Student: The target is the glycine cleavage system H protein from Actinomycetes: MVSGDGGGASGDGGGADGQDESALRYTTDHEWVRPLGEDLVRVGITGYASRQLGDVVFADLPAEGAEVIGGRAMAEVESTKSVSEVFAPVSGRIAAANDALESEPERVNADPYGEGWLVEIRVADSAALRTALAGMMEVDAYEASTRM

The starting minibinder is: PDQYIYGVPPGFFVPVRVNAENADEVRREFRRQMRRFVREFRREYQARPRGIGDEEGRERLREEFKREFRQELRRFFEVRRRLRELIRRLRRQ

In silico complex, binder last:
């Protein structure tokens, strides 16, 4: 007899959870986008995508300074099961790539929205970035899209 | 001036001359070799038998295989870092 509304016997220590996810934006290609300021975003793949992909063993990330074009592949993430392209959610230049994934690629599975981030993109036009973010899915719409 | 990088792991550090004329080709070939290495790991990992013999021992062997893969992949990343730096220096000349 399983009910979906359980009171939660296990503690959920809190931390930067609901607020960080409410600020996230999502693409139909299963990328998440976190604003880090007016012209900078952090990008990764969603928890859903990481589970579908399997145990990640390799991430091929662009170099700092590389130009990326929104809608085009900018990286690849490979698992023991398959490989997936990661598409740039916005145009800009790579401000940072997560070098920890060279030695610990499993962070993509273990903490996809935190330590499993892939790249940060600097966008020259902050107004254009704000408009692009407004056009992306929020968490409820994204979760609904994965159930179709 | 001419610069060299070593070849890819495992086992061989073969010098590869890099200059302004071949830098892009060297970068592309290195990436192809690195990706071939990862692809071969995935193929071998998927091909390992399951359900035969001691499951705990098989799990240990799979973890050792992943660990060895990660150590060799670090060498690819070290070479890539040096190659990227070398190309940057060549382009400033």

How does it sit?

Tutor: Two binder helices lie against the target's strands and neighbouring loops. From the first, Met34 and Val38 rest on target Phe58, while Arg31, Arg35 and Arg42 pair with target carboxylates. From the second, Phe69 meets target Val57, and Leu73 and Phe77 meet Phe58. Every structure and outcome here comes from a prediction model, with no binding measured.

Student: The first variant has R62K, F69L and F77Y. Arg62 has no steady partner, Phe69 touches target Val57, and Phe77 touches target Phe58 and Glu102. Is it predicted to bind better?

Tutor: Yes, better, so it becomes the working design. Lys62 forms a salt bridge with target Asp55 and leans on Thr80, while Leu69 and Tyr77 keep their predecessors' partners. Binder Arg31 gains backbone hydrogen bonds, though Phe41 loses its target contacts. The new charge pair may help, but no mutation is isolated.

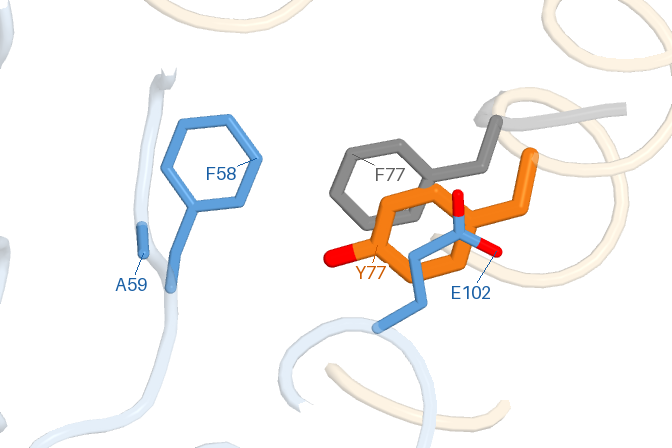
F77Y beside target Phe58, Ala59 and Glu102, with the old side chain gray, the new one orange and target residues blue. In every panel, a dashed line is a polar contact in that particular model; only those that persist from model to model count as bonds in the text.

Student: Next come R31V, R42H and R70M. These arginines pair with target Asp60, Glu78 and Glu106, respectively. Is the modelled association less stable?

Tutor: Yes, far less, and no reliable pose emerges. Valine and methionine are uncharged, and histidine mostly so, which probably leaves those acids without partners.

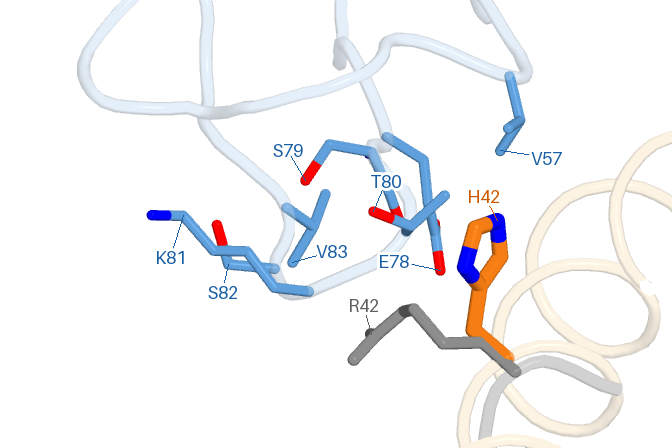
R42H overlaid near target Glu78, Thr80, Lys81 and Ser82.

Student: What about Q46N, K62Q and E63Q? Gln46 hydrogen-bonds to the backbone of target Thr80 and Lys81, Lys62 pairs with target Asp55, and Glu63 sits near that same acid. Is predicted binding diminished?

Tutor: Yes, diminished. None of the new residues holds a steady contact, and the binder shifts, its Arg31 trading target Asp60 for Glu76. Asparagine may be too short to reach the backbone, and any relief from removing Glu63's repulsion seems outweighed.

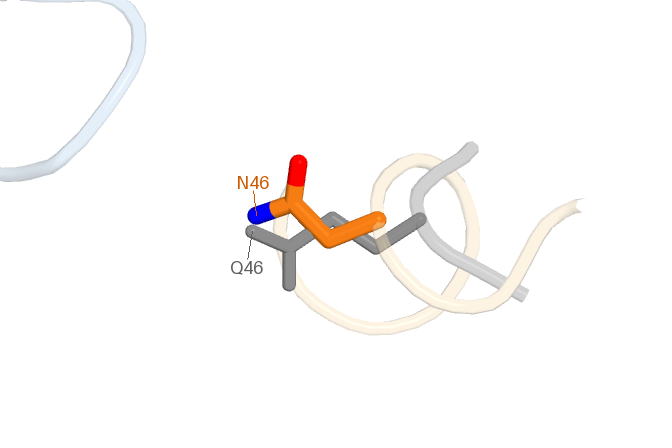
Q46N in superimposed binders, with no target residue near enough to draw.

Student: Take M34I, V38K and Y77R, where all the original residues touch target Phe58. In deciding what to keep, should we expect worse binding than the working design's?

Tutor: Yes, far worse, with no dependable placement. Surrounding an exposed aromatic ring with charged side chains probably spoils the hydrophobic packing, however acidic the neighbourhood.

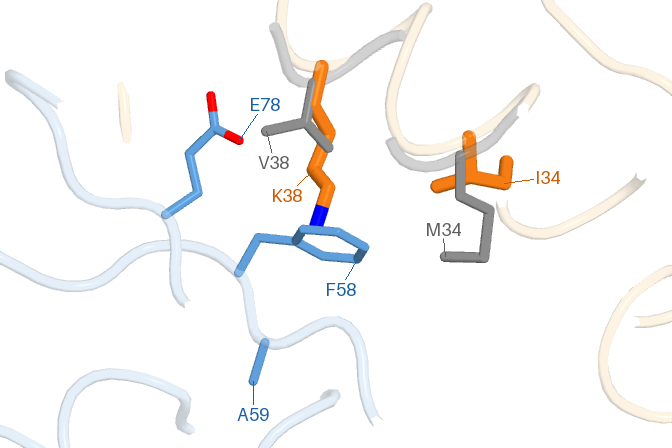
V38K and M34I overlaid near target Phe58, Ala59 and Glu78.

Student: Now R35K, V38G and Q46F. Arg35 contacts target Asp60 and Glu76, Val38 meets Phe58 and Glu78, and Gln46 bonds to the target backbone. Does this weaken or strengthen the predicted association?

Tutor: It weakens it greatly, leaving the pose uncertain. Glycine removes a packing side chain and tends to loosen helices, and phenylalanine cannot replace glutamine's hydrogen bonds. Either could contribute.

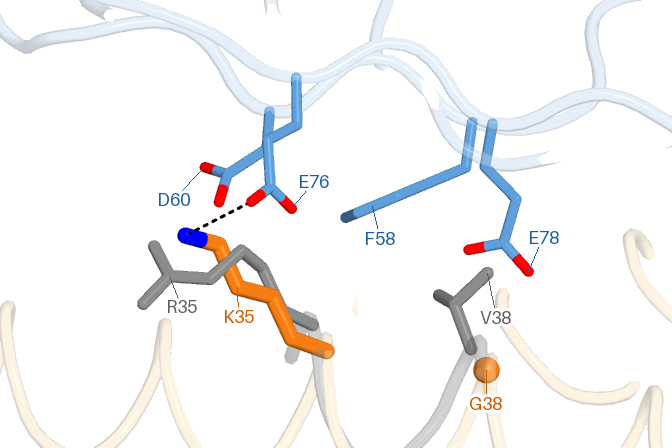
R35K and V38G with target Phe58, Asp60, Glu76 and Glu78.

Student: With R39F, L69E and R70P, the old arginines pair with target Glu76 and Glu106, and Leu69 rests on Val57. Does the model expect better binding?

Tutor: No, much worse, and it cannot place the binder confidently. Plausibly the lost salt bridges, an acid against a hydrophobic residue and a helix-breaking proline all cost something.

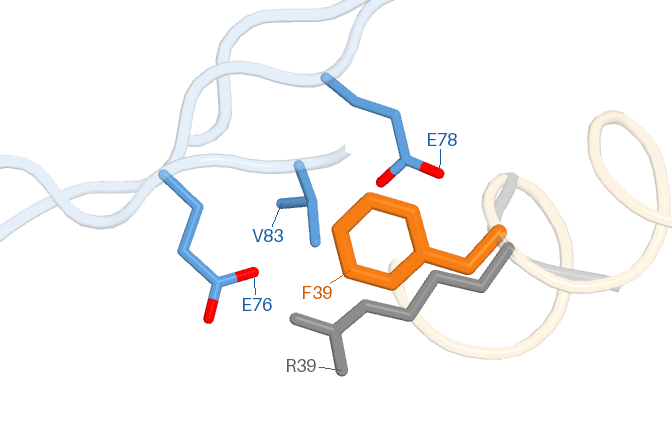
R39F overlaid near target Glu76, Glu78 and Val83.

Student: Consider R35K, V38R and L69N. Arg35 pairs with target Asp60, Val38 touches Phe58 and Glu78, and Leu69 touches Val57. Is the predicted complex less stable?

Tutor: Yes, less stable, although a pose survives. Lys35 pairs with target Glu76 instead, Arg38 lies on Phe58 and pairs with Glu78, and Asn69 bonds to Val57's backbone. Binder Arg39 loses its salt bridge. Apparently these new polar contacts do not repay what is displaced.

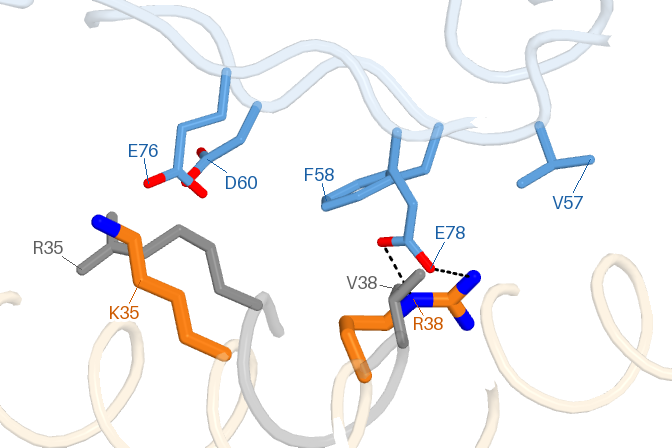
R35K and V38R with target Val57, Phe58, Asp60, Glu76 and Glu78.

Student: Then R39K, R42K and Q46K. Arg39 pairs with target Glu76, Arg42 pairs with Glu78 and lies along Thr80, Lys81 and Ser82, and Gln46 bonds to that loop. Is computed binding diminished?

Tutor: Yes, greatly. Lys39 and Lys42 still make salt bridges, and Lys42 finds backbone at target Ser79 and Ser82. But it no longer packs along the loop, and Lys46 only grazes target Lys81. Positive charge alone seems insufficient here.

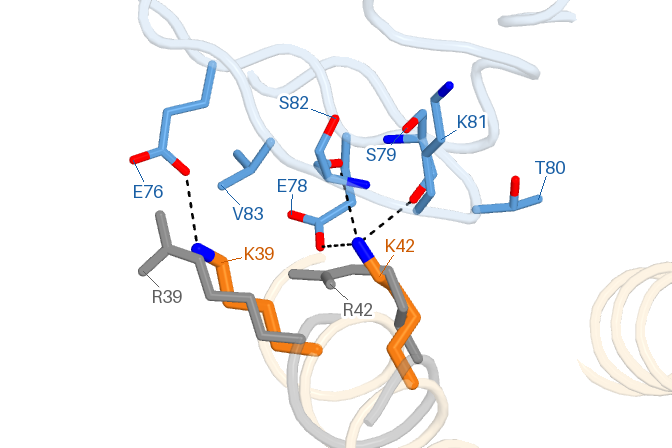
R42K and R39K with target Glu76, Glu78 and the Ser79 to Val83 stretch.

Student: How about R35E, R42T and K62R? The old residues pair with target Asp60, Glu78 and Asp55, respectively. Should this variant be expected to bind worse?

Tutor: Yes, far worse, and in a different pose. Glu35 touches target Val83, Thr42 bonds to Thr80's backbone, and Arg62 has no steady partner. Reversing a charge beside target acids and shortening residue 42 probably undermine the earlier arrangement.

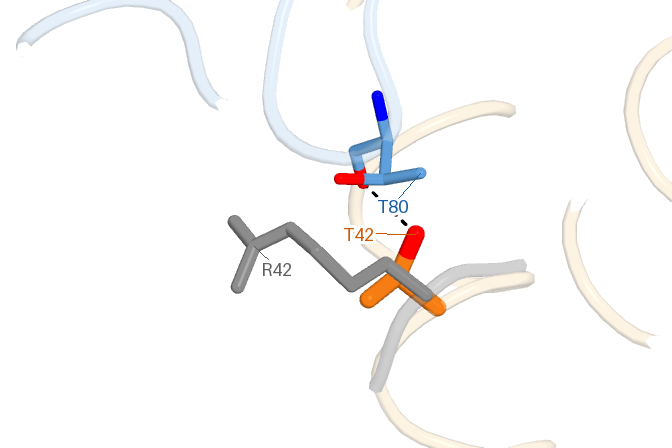
R42T in superimposed binders, beside target Thr80.

Student: Next are R27D, R28A and Y77L. Arg27 touches target Ala63, Arg28 has no steady contact, and Tyr77 meets target Phe58 and Glu102. Is the modelled association weakened or strengthened?

Tutor: Neither, so the working design stays. Asp27 just brushes Ala63, Ala28 stays free, and Leu77 keeps Glu102 but loses Phe58. Binder Arg80 and Arg91 gain target backbone bonds, perhaps offsetting losses elsewhere. A ring at 77 appears dispensable in this combination.

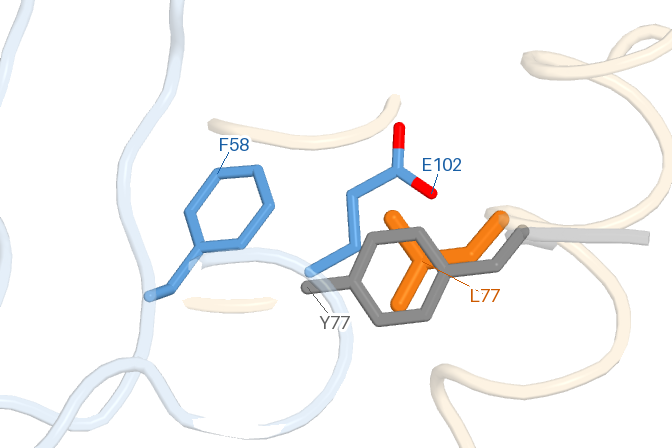
Y77L with target Phe58 and Glu102.

Student: In P1S, F41Q and L86Q, none of the old residues steadily touches the target. Is binding predicted to improve?

Tutor: Yes, and this becomes the working design, carrying the earlier R62K, F69L and F77Y. The new residues make no steady target contact either, so contacts do not explain the gain. More polar side chains might suit the binder's own surface, but that is conjecture.

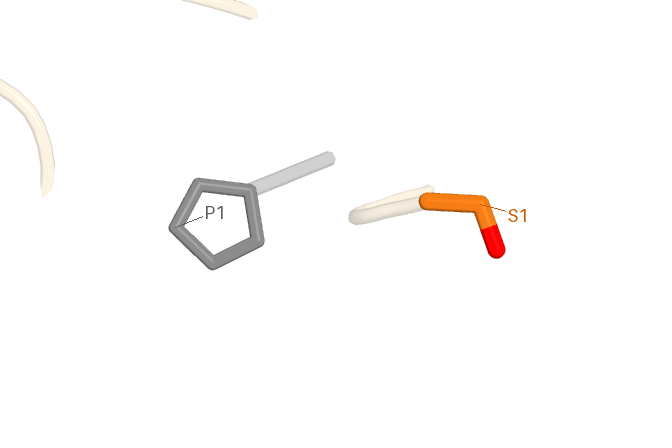
P1S in superimposed binders, with no target residue near enough to draw.

Student: Now R42Q, K62Y and Y77N. Arg42 pairs with target Glu78, Lys62 with Asp55, and Tyr77 touches Phe58 and Glu102. Does the predicted association become less stable?

Tutor: Yes, much less, with no trustworthy pose. The lost charge pairs are likely contributors. Leucine's tolerance at 77 does not tell us whether small, polar asparagine is harmless.

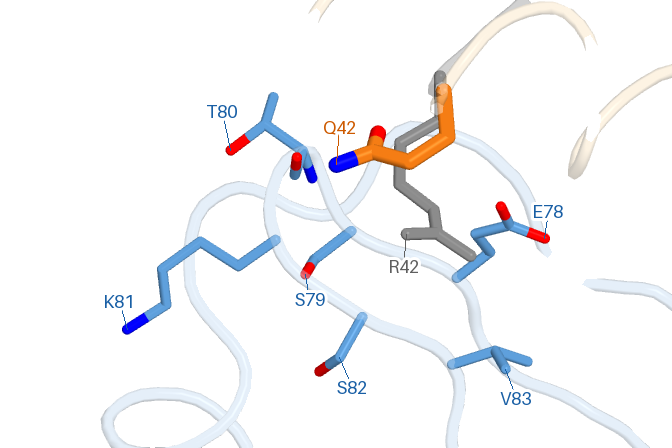
R42Q overlaid near the target stretch from Glu78 to Val83.

Student: What of R31E, R39K and R81S? Arg31 pairs with target Asp60 and bonds to Met74's backbone, Arg39 pairs with Glu76, and Arg81 with Glu102. Is expected binding diminished?

Tutor: Yes, sharply. Lys39 keeps its salt bridge, but Glu31 and Ser81 have no steady partners, and binder Arg35 lets go of target Glu76. Glu31 is probably repelled by Asp60, though the other mutations may share the blame.

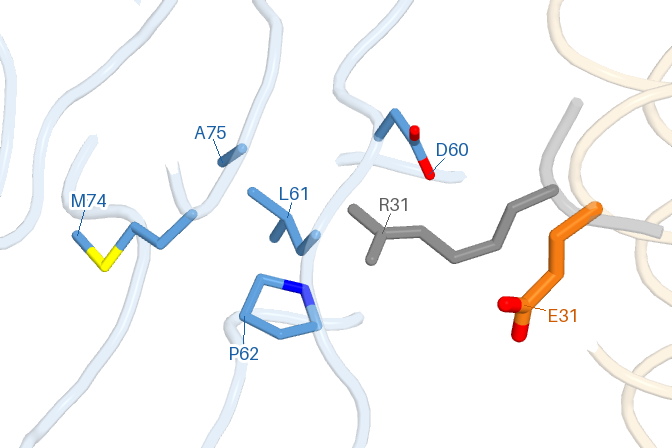
R31E with target Asp60, Leu61, Pro62, Met74 and Ala75.

Student: Take R36Q, R43A and R70K. Only Arg70 has steady contacts, with target Glu106 and Ser103's backbone. Should we expect worse binding?

Tutor: No, about the same, and the mutations are not carried forward. Lys70 preserves both interactions, while Gln36 and Ala43 stay clear of the target. This site seems to accept either long, positive side chain.

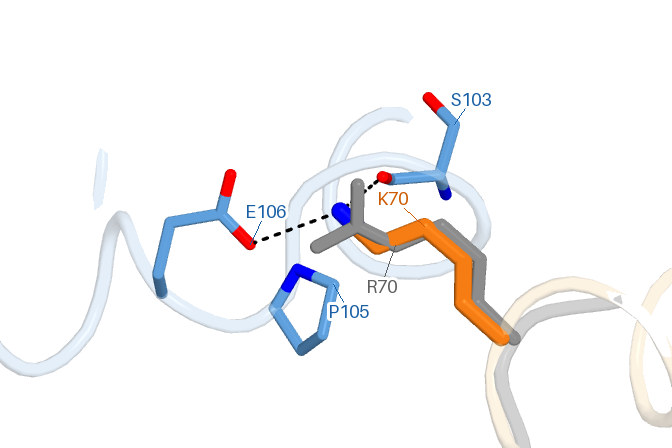
R70K with target Ser103, Pro105 and Glu106.

Student: N19D, R48E and R82E all replace residues without steady target contacts. Do they weaken or strengthen the computed association?

Tutor: They weaken it greatly. The new acids also lack steady contacts, yet the pose shifts and binder Arg35 leaves target Asp60 for Glu78. Direct contacts offer no cause. A less positive binder may be less attracted to this acidic target, or its fold may be disturbed.

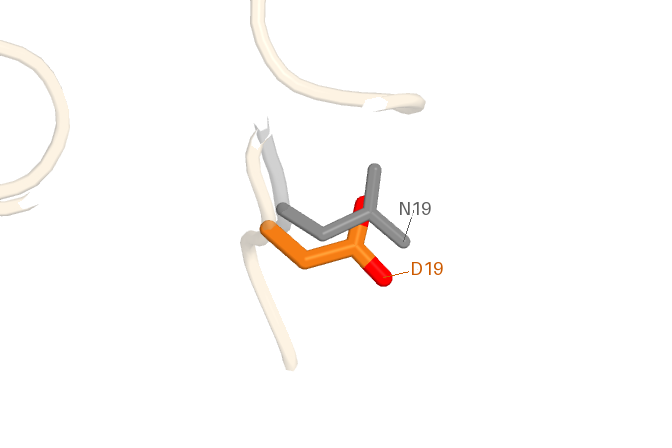
N19D in superimposed binders, with no target residue near enough to draw.

Student: Consider V38Y, Y45Q and L69M. Val38 touches target Phe58 and Glu78, Tyr45 skims Thr80, and Leu69 rests on Val57. Does the model predict better binding?

Tutor: No, far worse, and it settles on no reliable pose. Tyrosine may be too bulky for valine's place, although its effect cannot be separated from the others.

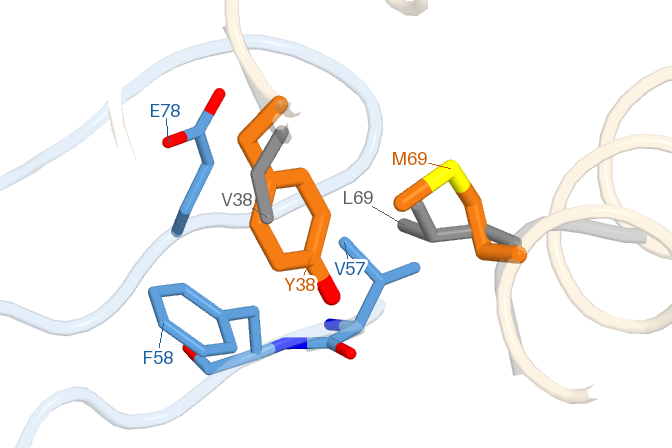
V38Y and L69M overlaid near target Val57, Phe58 and Glu78.

Student: Then V38I, K62P and L73I. Val38 and Leu73 touch target Phe58, and Lys62 pairs with Asp55. Is the modelled association less stable?

Tutor: Yes, far less, with the placement unresolved. Proline removes the charge and may distort the helix, so we cannot conclude that the isoleucines are harmful themselves.

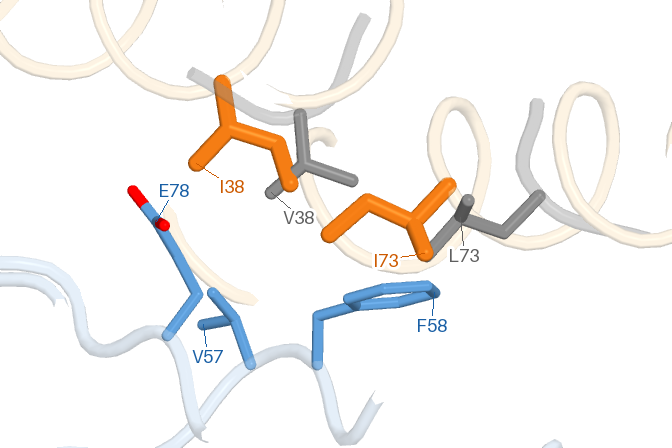
V38I and L73I with target Val57, Phe58 and Glu78.

Student: And Q46M, L69V and R80G? Gln46 bonds to the backbone of target Thr80 and Lys81, Leu69 touches Val57, and Arg80 pairs with Glu102. Is predicted binding diminished?

Tutor: Yes, severely, and no convincing pose appears. Methionine lacks glutamine's amide, valine has less reach than leucine, and glycine gives up the salt bridge, so the costs may add up.

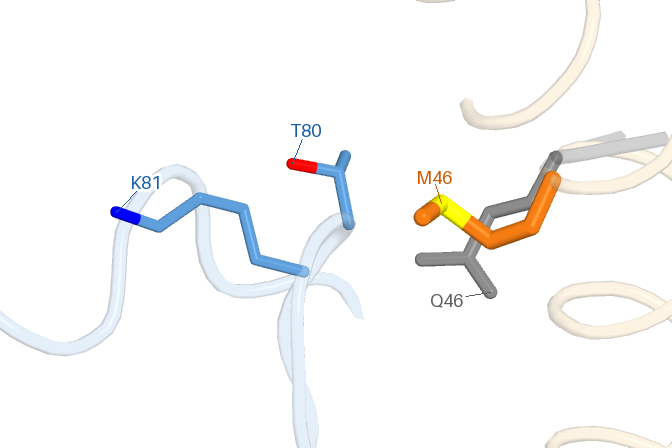
Q46M with target Thr80 and Lys81.

Student: Which design is best overall?

Tutor: The working design with P1S, F41Q, R62K, F69L, F77Y and L86Q. It is predicted to bind far better than the start, with a confidently modelled interface: SDQYIYGVPPGFFVPVRVNAENADEVRREFRRQMRRFVREQRREYQARPRGIGDEEGRERLKEEFKRELRQELRRFYEVRRRLREQIRRLRRQ

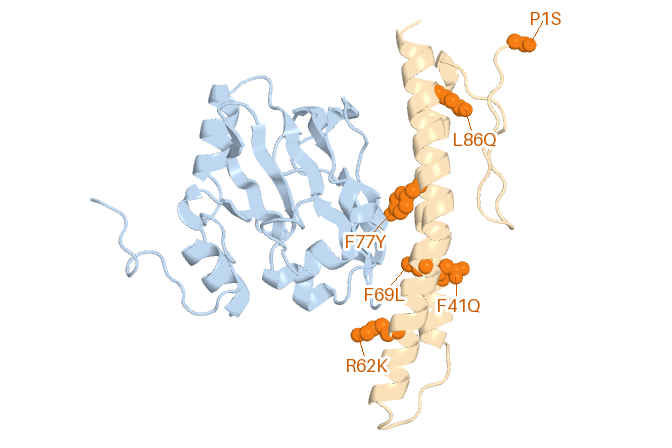
The final complex, with the target pale blue, the binder pale orange and side chains that differ from the start as orange spheres.

Student: So what does this target want from a binder?

Tutor: The predictions favor a hydrophobic centre ringed by positive charge. In the centre, binder Met34, Val38, Leu73 and Tyr77 cover target Phe58, with Leu69 on Val57. Every variant altering Val38 fares worse, though always alongside other mutations, while leucine is tolerated at 77.

Around it, they favor binder Arg31 and Arg35 at target Asp60, Arg39 at Glu76, Lys62 and Lys66 at Asp55, arginine or lysine at 70 facing Glu106, and Arg80 and Arg81 at Glu102. Binder Arg42 pairs with target Glu78 and joins Gln46 in hydrogen-bonding to the backbone of the adjacent loop, where reach and shape seem to matter as well as charge.

They disfavor charged or bulky replacements for Val38, proline or glycine in the contacting helices, and stripping or reversing the charges that face target acids. Several added acids may hurt even away from the interface. Since the mutations come in groups, each single-position preference remains an inference.